# Side-chain substitutions in a nanobody against a YabP/YqfC family protein

The target was a YabP/YqfC family sporulation protein from Bacillota.

Target sequence: MPRDVALGESIITLTGKREMMVENYKGIVEYDENKLKIKTKHGFVELEGNKFLITYLTDDEIKVTGHIQHIKLENLI

Starting nanobody: QVQLVESGGGLVQAGGSLKVSCAASGRPLRFFDVAWFRQAPGKEREFVSGIDVTGSTEYADSVKGRFTISRDNTKNTVSLQMDSLKPEDTAVYYCAARRPSYLSMPRPEDYDYWGQGTQVTVSS

Here is the predicted structure of the unmutated complex.
Amino acid sequence: MPRDVALGESIITLTGKREMMVENYKGIVEYDENKLKIKTKHGFVELEGNKFLITYLTDDEIKVTGHIQHIKLENLI
Amino acid sequence: QVQLVESGGGLVQAGGSLKVSCAASGRPLRFFDVAWFRQAPGKEREFVSGIDVTGSTEYADSVKGRFTISRDNTKNTVSLQMDSLKPEDTAVYYCAARRPSYLSMPRPEDYDYWGQGTQVTVSS
Repeated sequence: MPRDVALGESIITLTGKREMMVENYKGIVEYDENKLKIKTKHGFVELEGNKFLITYLTDDEIKVTGHIQHIKLENLI
Repeated sequence: QVQLVESGGGLVQAGGSLKVSCAASGRPLRFFDVAWFRQAPGKEREFVSGIDVTGSTEYADSVKGRFTISRDNTKNTVSLQMDSLKPEDTAVYYCAARRPSYLSMPRPEDYDYWGQGTQVTVSS
């Protein structure tokens, strides 16, 4: 088990500006064509852009594709 | 906020086919998990079929092989094609939507938005 996951941290992997994978997420707060907001243990990860599509979803992993313009990491302490 | 309206219900003979549709307004359905539930008189609302945001589908055992759920993002609809209908399929069919989640068992309390329902009656 990676140390970050064992301590409750999410792992965020960006592939260019077109794809994000989040491991150890806690829920989906908002999802539309321009915004994806994901709850983590300590805060939120928010994407802004366009053409967002969730392509893979399990109980602890989410992958989204689209045109990522901004990533905001909120309340991650 | 999404509002859901079902259509396409009616009376059909056993062995026949019917297509019910769920149209949405407010927000596009492609951002939601969508499911069909049904309720016969005196019974609890039961899961029939679902389609999630990734396009994965699920069916209750009682309808597998006879029913097909589909999503049309251009028309902002989710439809249920019902073939080989039986009198036991008689019920009010409800469309329901929720924010995407991974849940192993679809329950009515997991869904936030509901249509008014459409009656399907299968005569013998």

All structures and binding effects described here were computed, and experiments might show otherwise.

## 1. Positions 31 and 54

The first candidate changed F to Y at position 31 and T to L at position 54 of the nanobody (numbered sequentially). In CDR1, F31 had rested against target Y31, D32 and E33; in CDR2, T54 had met target I54, T55 and Y56.

The pair was predicted to improve binding and became the parent sequence. Both residues kept those neighbours, and the new tyrosine hydrogen-bonded to the backbone of target E33, although binder V53 lost its packing with target I54. Either the added hydroxyl or leucine's larger nonpolar surface may have helped.

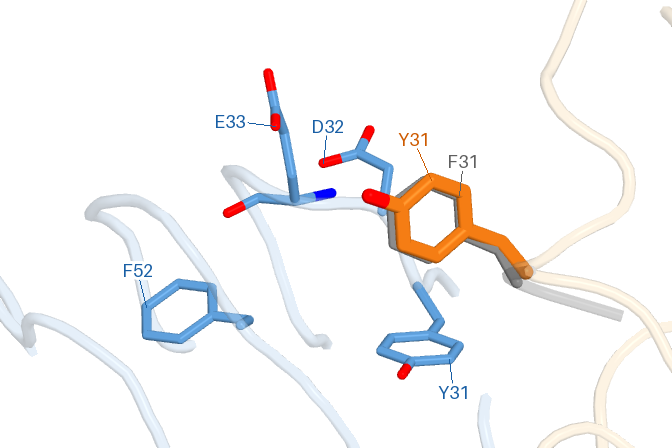
F to Y at position 31 beside target Y31, D32, E33 and F52, with the old side chain gray, the new one orange and target residues blue. Dashes in these pictures mark polar contacts in a single prediction; the discussion ignores those that don't recur across predictions.

## 2. Position 99

Substituting R to V at position 99 replaced a CDR3 arginine that hydrogen-bonded to the backbone of target V29. This was predicted to strengthen binding and was carried forward. Valine settled against target I28, while binder P100 lost contact with that residue and binder L54 with target I54. A compact side chain probably suited the isoleucine better than a flexible, charged one that is costly to desolvate.

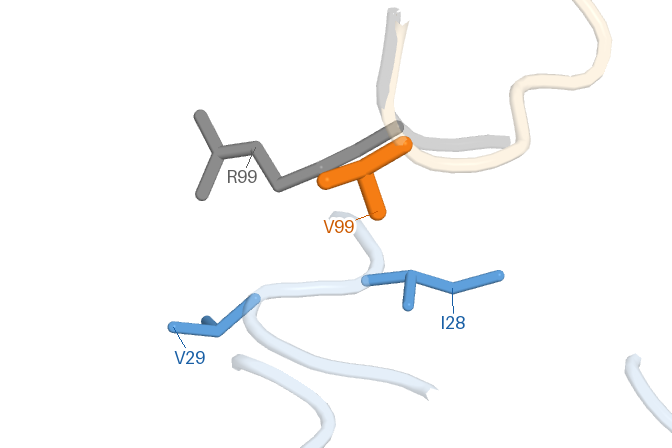
R to V at position 99, with target I28 and V29.

## 3. Positions 52 and 98

This candidate combined D to N at position 52 with R to L at position 98, neither a consistent point of target contact. It was predicted to impair binding and was dropped. The new residues also made no lasting contacts, so the interface offered no explanation.

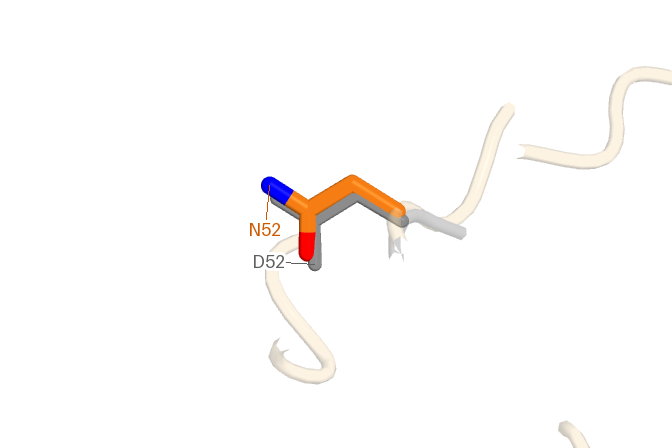
D to N at position 52, with no target residue near enough to draw.

## 4. Position 54

The substitution L to R at position 54 removed a leucine lying against target T55 and Y56. It was predicted to destabilize the complex greatly, and leucine stayed. Arginine only grazed target residues 54 to 57, and binder V99 lost target I28. This uncharged strand offered no acidic partner, which may have disfavoured arginine.

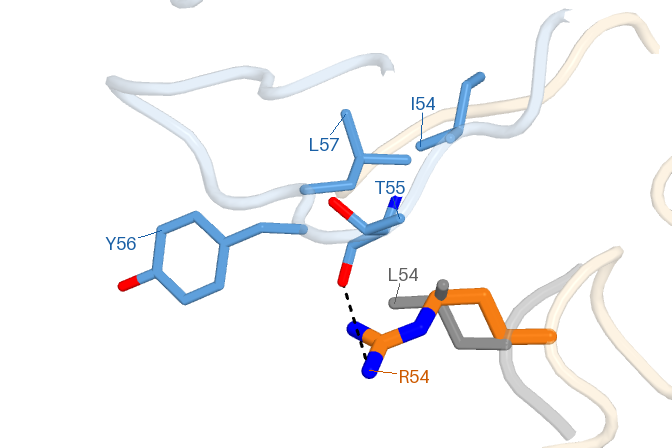
L to R at position 54, with target I54, T55, Y56 and L57.

## 5. Positions 31 and 99

Two reversions came next, Y to F at position 31 and V to R at position 99. The tyrosine had contacted target Y31, D32 and E33, and the valine target I28. Predicted to weaken binding, the pair was discarded. Phenylalanine kept the same neighbours, and arginine regained its hydrogen bond to target V29. The result agreed with the preference for valine in candidate 2, leaving the hydroxyl's contribution unresolved.

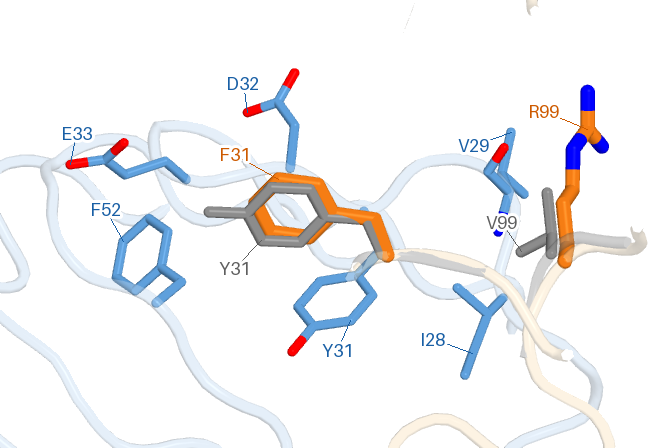
Y to F at position 31 and V to R at position 99, with target I28, V29 and Y31 to E33.

## 6. Positions 31 and 53

Here Y to K at position 31 accompanied V to W at position 53. The tyrosine had covered target residues 31 to 33, whereas the valine only brushed target Y31. Together they were predicted to impair binding severely, and neither was kept. No reliable binding arrangement emerged; crowding by tryptophan or an ill-suited lysine were possible causes.

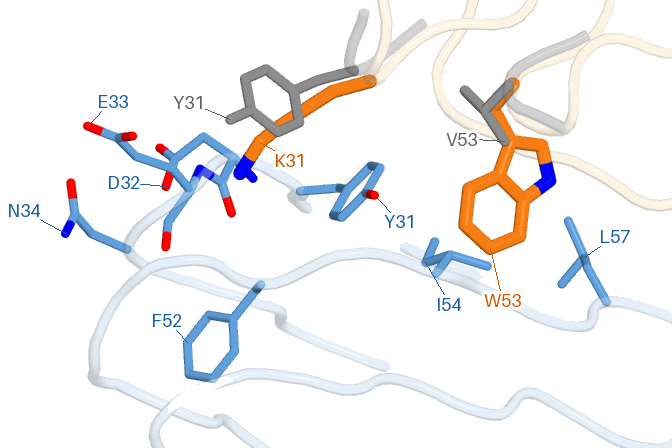
Y to K at position 31 and V to W at position 53, overlaid on the parent's pose near target Y31, E33 and I54.

## 7. Positions 27 and 100

The next candidate carried R to K at position 27 and P to N at position 100. The arginine had hydrogen-bonded to the backbone of target Y31, and the proline had sat against target Y31 and I54. It was predicted to weaken binding sharply and was rejected. The nanobody could not be placed with confidence. Lysine offers fewer hydrogen-bonding options than arginine, and asparagine lacks proline's rigid nonpolar ring, so either could have mattered.

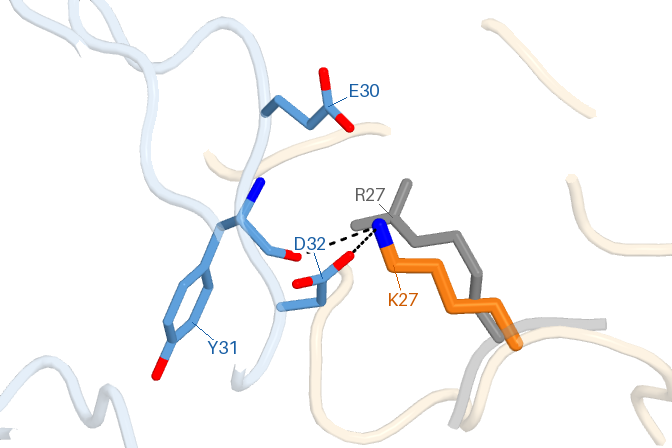
R to K at position 27, with target E30, Y31 and D32.

## 8. Positions 101 and 102

In CDR3, S to R at position 101 was paired with Y to D at position 102. The serine had lightly touched target L57, while the tyrosine lay against target T58 and D59. The combination was predicted to destabilize the complex markedly, leaving the parent sequence unchanged. Arginine found no stable partner, and binder P100 lost target I54. Aspartate hydrogen-bonded to the backbone of target D59 but brought two negative charges together, a plausible source of repulsion.

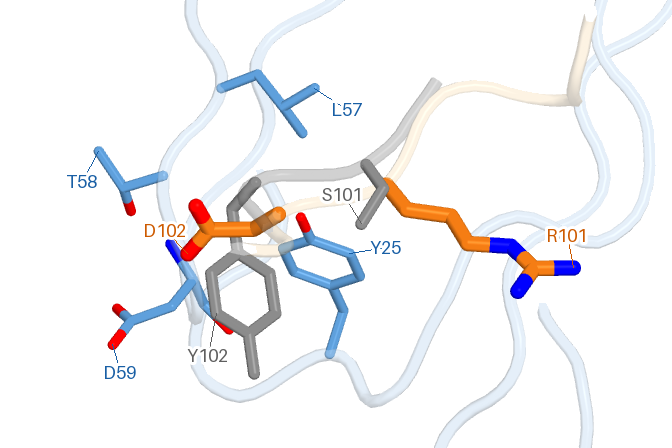
S to R at position 101 and Y to D at position 102, with target Y25, L57, T58 and D59.

## 9. Positions 31 and 100

This candidate made the substitutions Y to V at position 31 and P to W at position 100. Both old residues had touched target Y31, the tyrosine also reaching target D32 and E33 and the proline target I54. It was predicted to impair binding greatly and was set aside. With no dependable pose, a poor fit of the bulky tryptophan remained only a conjecture.

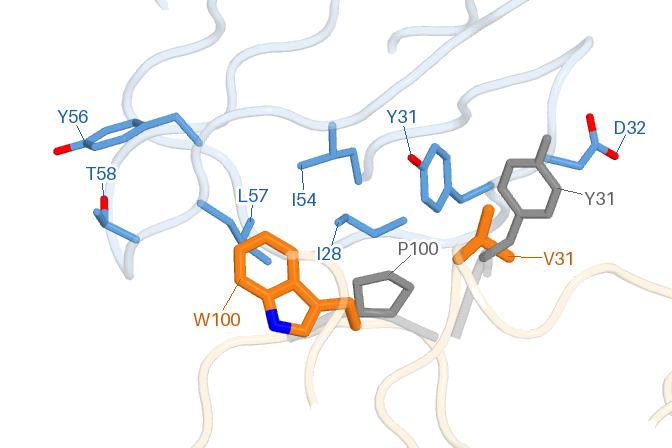
Y to V at position 31 and P to W at position 100, overlaid on the parent's pose near target I28, Y31, D32 and I54.

## 10. Positions 53 and 101

The substitutions V to N at position 53 and S to R at position 101 altered residues that only skimmed target Y31 and L57, respectively. They were predicted to weaken binding and were not retained. Both new side chains made only glancing contacts, and binder P100 lost target I54, suggesting an indirect effect on the loops.

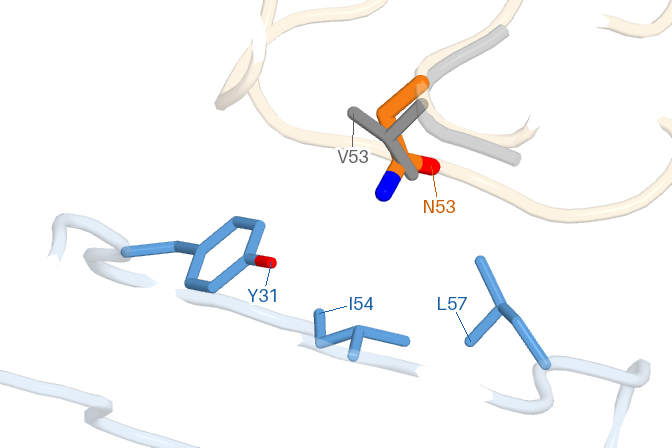
V to N at position 53, with target Y31, I54 and L57.

## 11. Position 100

A single substitution, P to V at position 100, replaced the ring seated against target Y31 and I54. Alone, it was predicted to destabilize the complex severely, so proline remained. Valine kept target Y31 but met target I28 instead of I54. Since valine is also small and nonpolar, proline's shape or backbone constraint was probably what mattered.

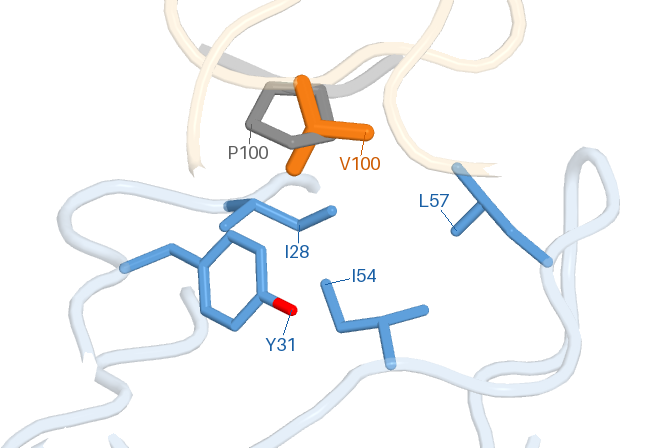
P to V at position 100, with target I28, Y31, I54 and L57.

## 12. Positions 99 and 100

Next, V to A at position 99 joined P to I at position 100. The valine had contacted target I28, and the proline target Y31 and I54. The candidate was predicted to weaken binding greatly and was abandoned. Its pose was uncertain. The result matched every other replacement of this proline, although alanine's shorter reach may have contributed.

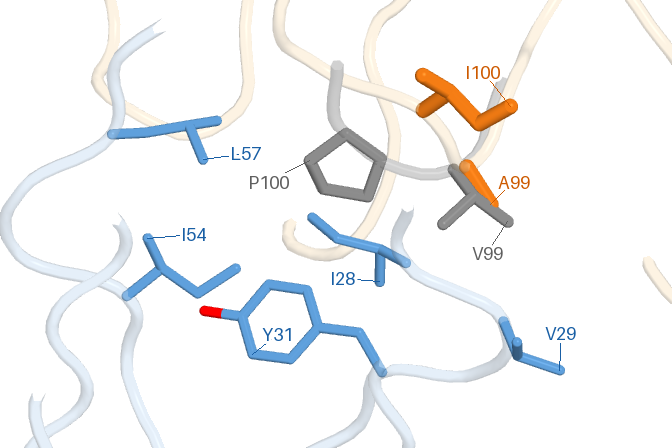
V to A at position 99 and P to I at position 100, with target I28, V29, Y31 and I54.

## 13. Position 99

Changing V to T at position 99 put a hydroxyl on the side chain adjoining target I28. Binding was predicted to stay about the same, and the parent sequence kept valine. Threonine preserved the contact, suggesting that a small branched shape mattered more than strict hydrophobicity. Target I54 exchanged its contact with binder P100 for one with binder L54.

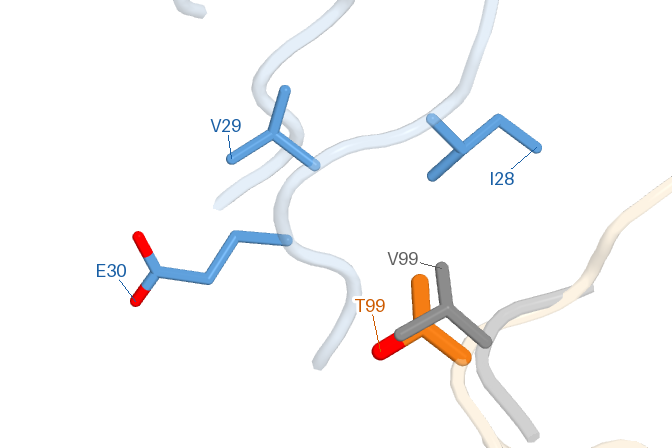
V to T at position 99, with target I28, V29 and E30.

## 14. Positions 27 and 54

This candidate paired R to K at position 27 with L to D at position 54. The arginine had bonded to the backbone of target Y31, and the leucine had lain along target T55 and Y56. The pair was predicted to impair binding severely and was dropped. No trustworthy pose resulted. Charge at position 54 may again have been unfavourable, though lysine's effect could not be separated.

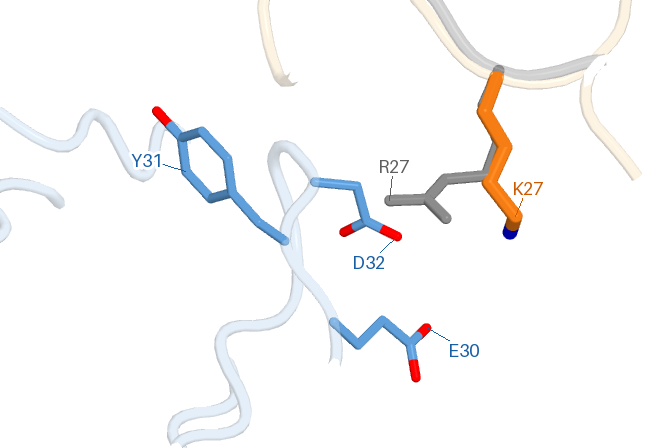
R to K at position 27, overlaid on the parent's pose near target E30, Y31 and D32.

## 15. Positions 31 and 52

Here Y to V at position 31 was combined with D to N at position 52. The tyrosine had spanned target residues 31 to 33, while the aspartate had no regular target partner. The candidate was predicted to stabilize the complex and became the parent sequence.

Valine retained target Y31 and D32. Binder R27 gained a salt bridge to target D32, and binder P28 and R30 now reached target E33. A smaller residue may have let CDR1 settle against this acidic patch, but neither substitution was tested alone. Their earlier showings, in candidates 3 and 9, may have reflected the accompanying substitutions.

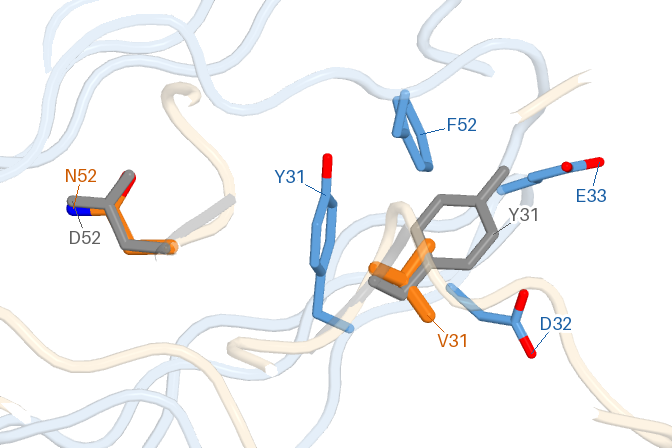
Y to V at position 31 and D to N at position 52, with target Y31, D32, E33 and F52.

## 16. Positions 54 and 102

The substitutions L to P at position 54 and Y to L at position 102 replaced a leucine now contacting target I54 and T55, and a tyrosine contacting target T58 and D59. They were predicted to weaken binding sharply and were not adopted. The binding geometry was unresolved. Proline may have distorted CDR2, or leucine may have been a poor substitute for the flat aromatic ring.

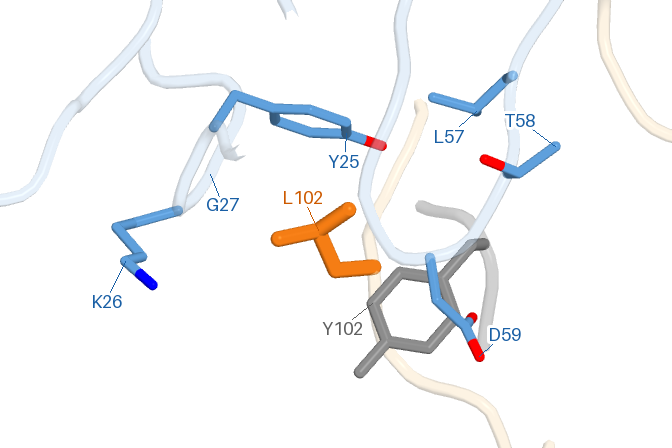
Y to L at position 102, with target Y25, L57, T58 and D59.

## The resulting design and the target's preferences

The best design was candidate 15: QVQLVESGGGLVQAGGSLKVSCAASGRPLRVFDVAWFRQAPGKEREFVSGINVLGSTEYADSVKGRFTISRDNTKNTVSLQMDSLKPEDTAVYYCAARVPSYLSMPRPEDYDYWGQGTQVTVSS

It differed from the start by F to V at position 31, D to N at position 52, T to L at position 54 and R to V at position 99. Together these were predicted to strengthen binding greatly, with moderate confidence in the modelled interface.

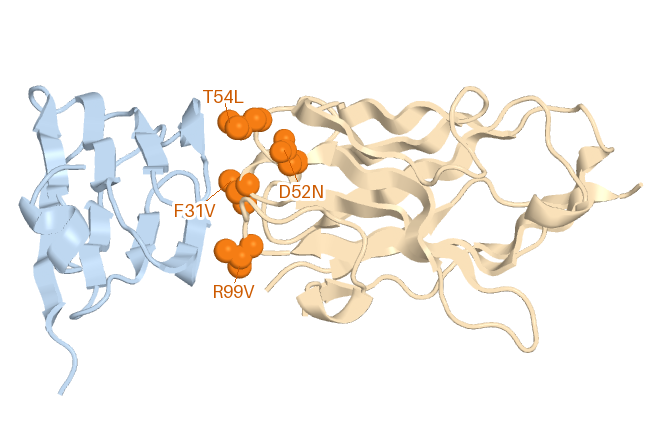
The final complex, with the target pale blue, the nanobody pale orange and side chains differing from the start as orange spheres.

The predictions favoured a binder with basic residues facing the target's acidic patch. Binder R27 and R30 formed salt bridges with target D32 and E33 and hydrogen bonds to the backbones of target Y31 and F52, respectively, while a small valine sufficed at binder position 31.

Elsewhere they favoured uncharged packing: leucine at binder position 54 against target I54 and T55, valine or threonine at 99 against target I28, proline at 100 against target Y31 and I54, and tyrosine at 102 against target T58 and D59. Single substitutions argued against replacing that proline or placing arginine at 54 or 99. Paired substitutions argued, less directly, against aspartate at binder position 54 or beside target D59.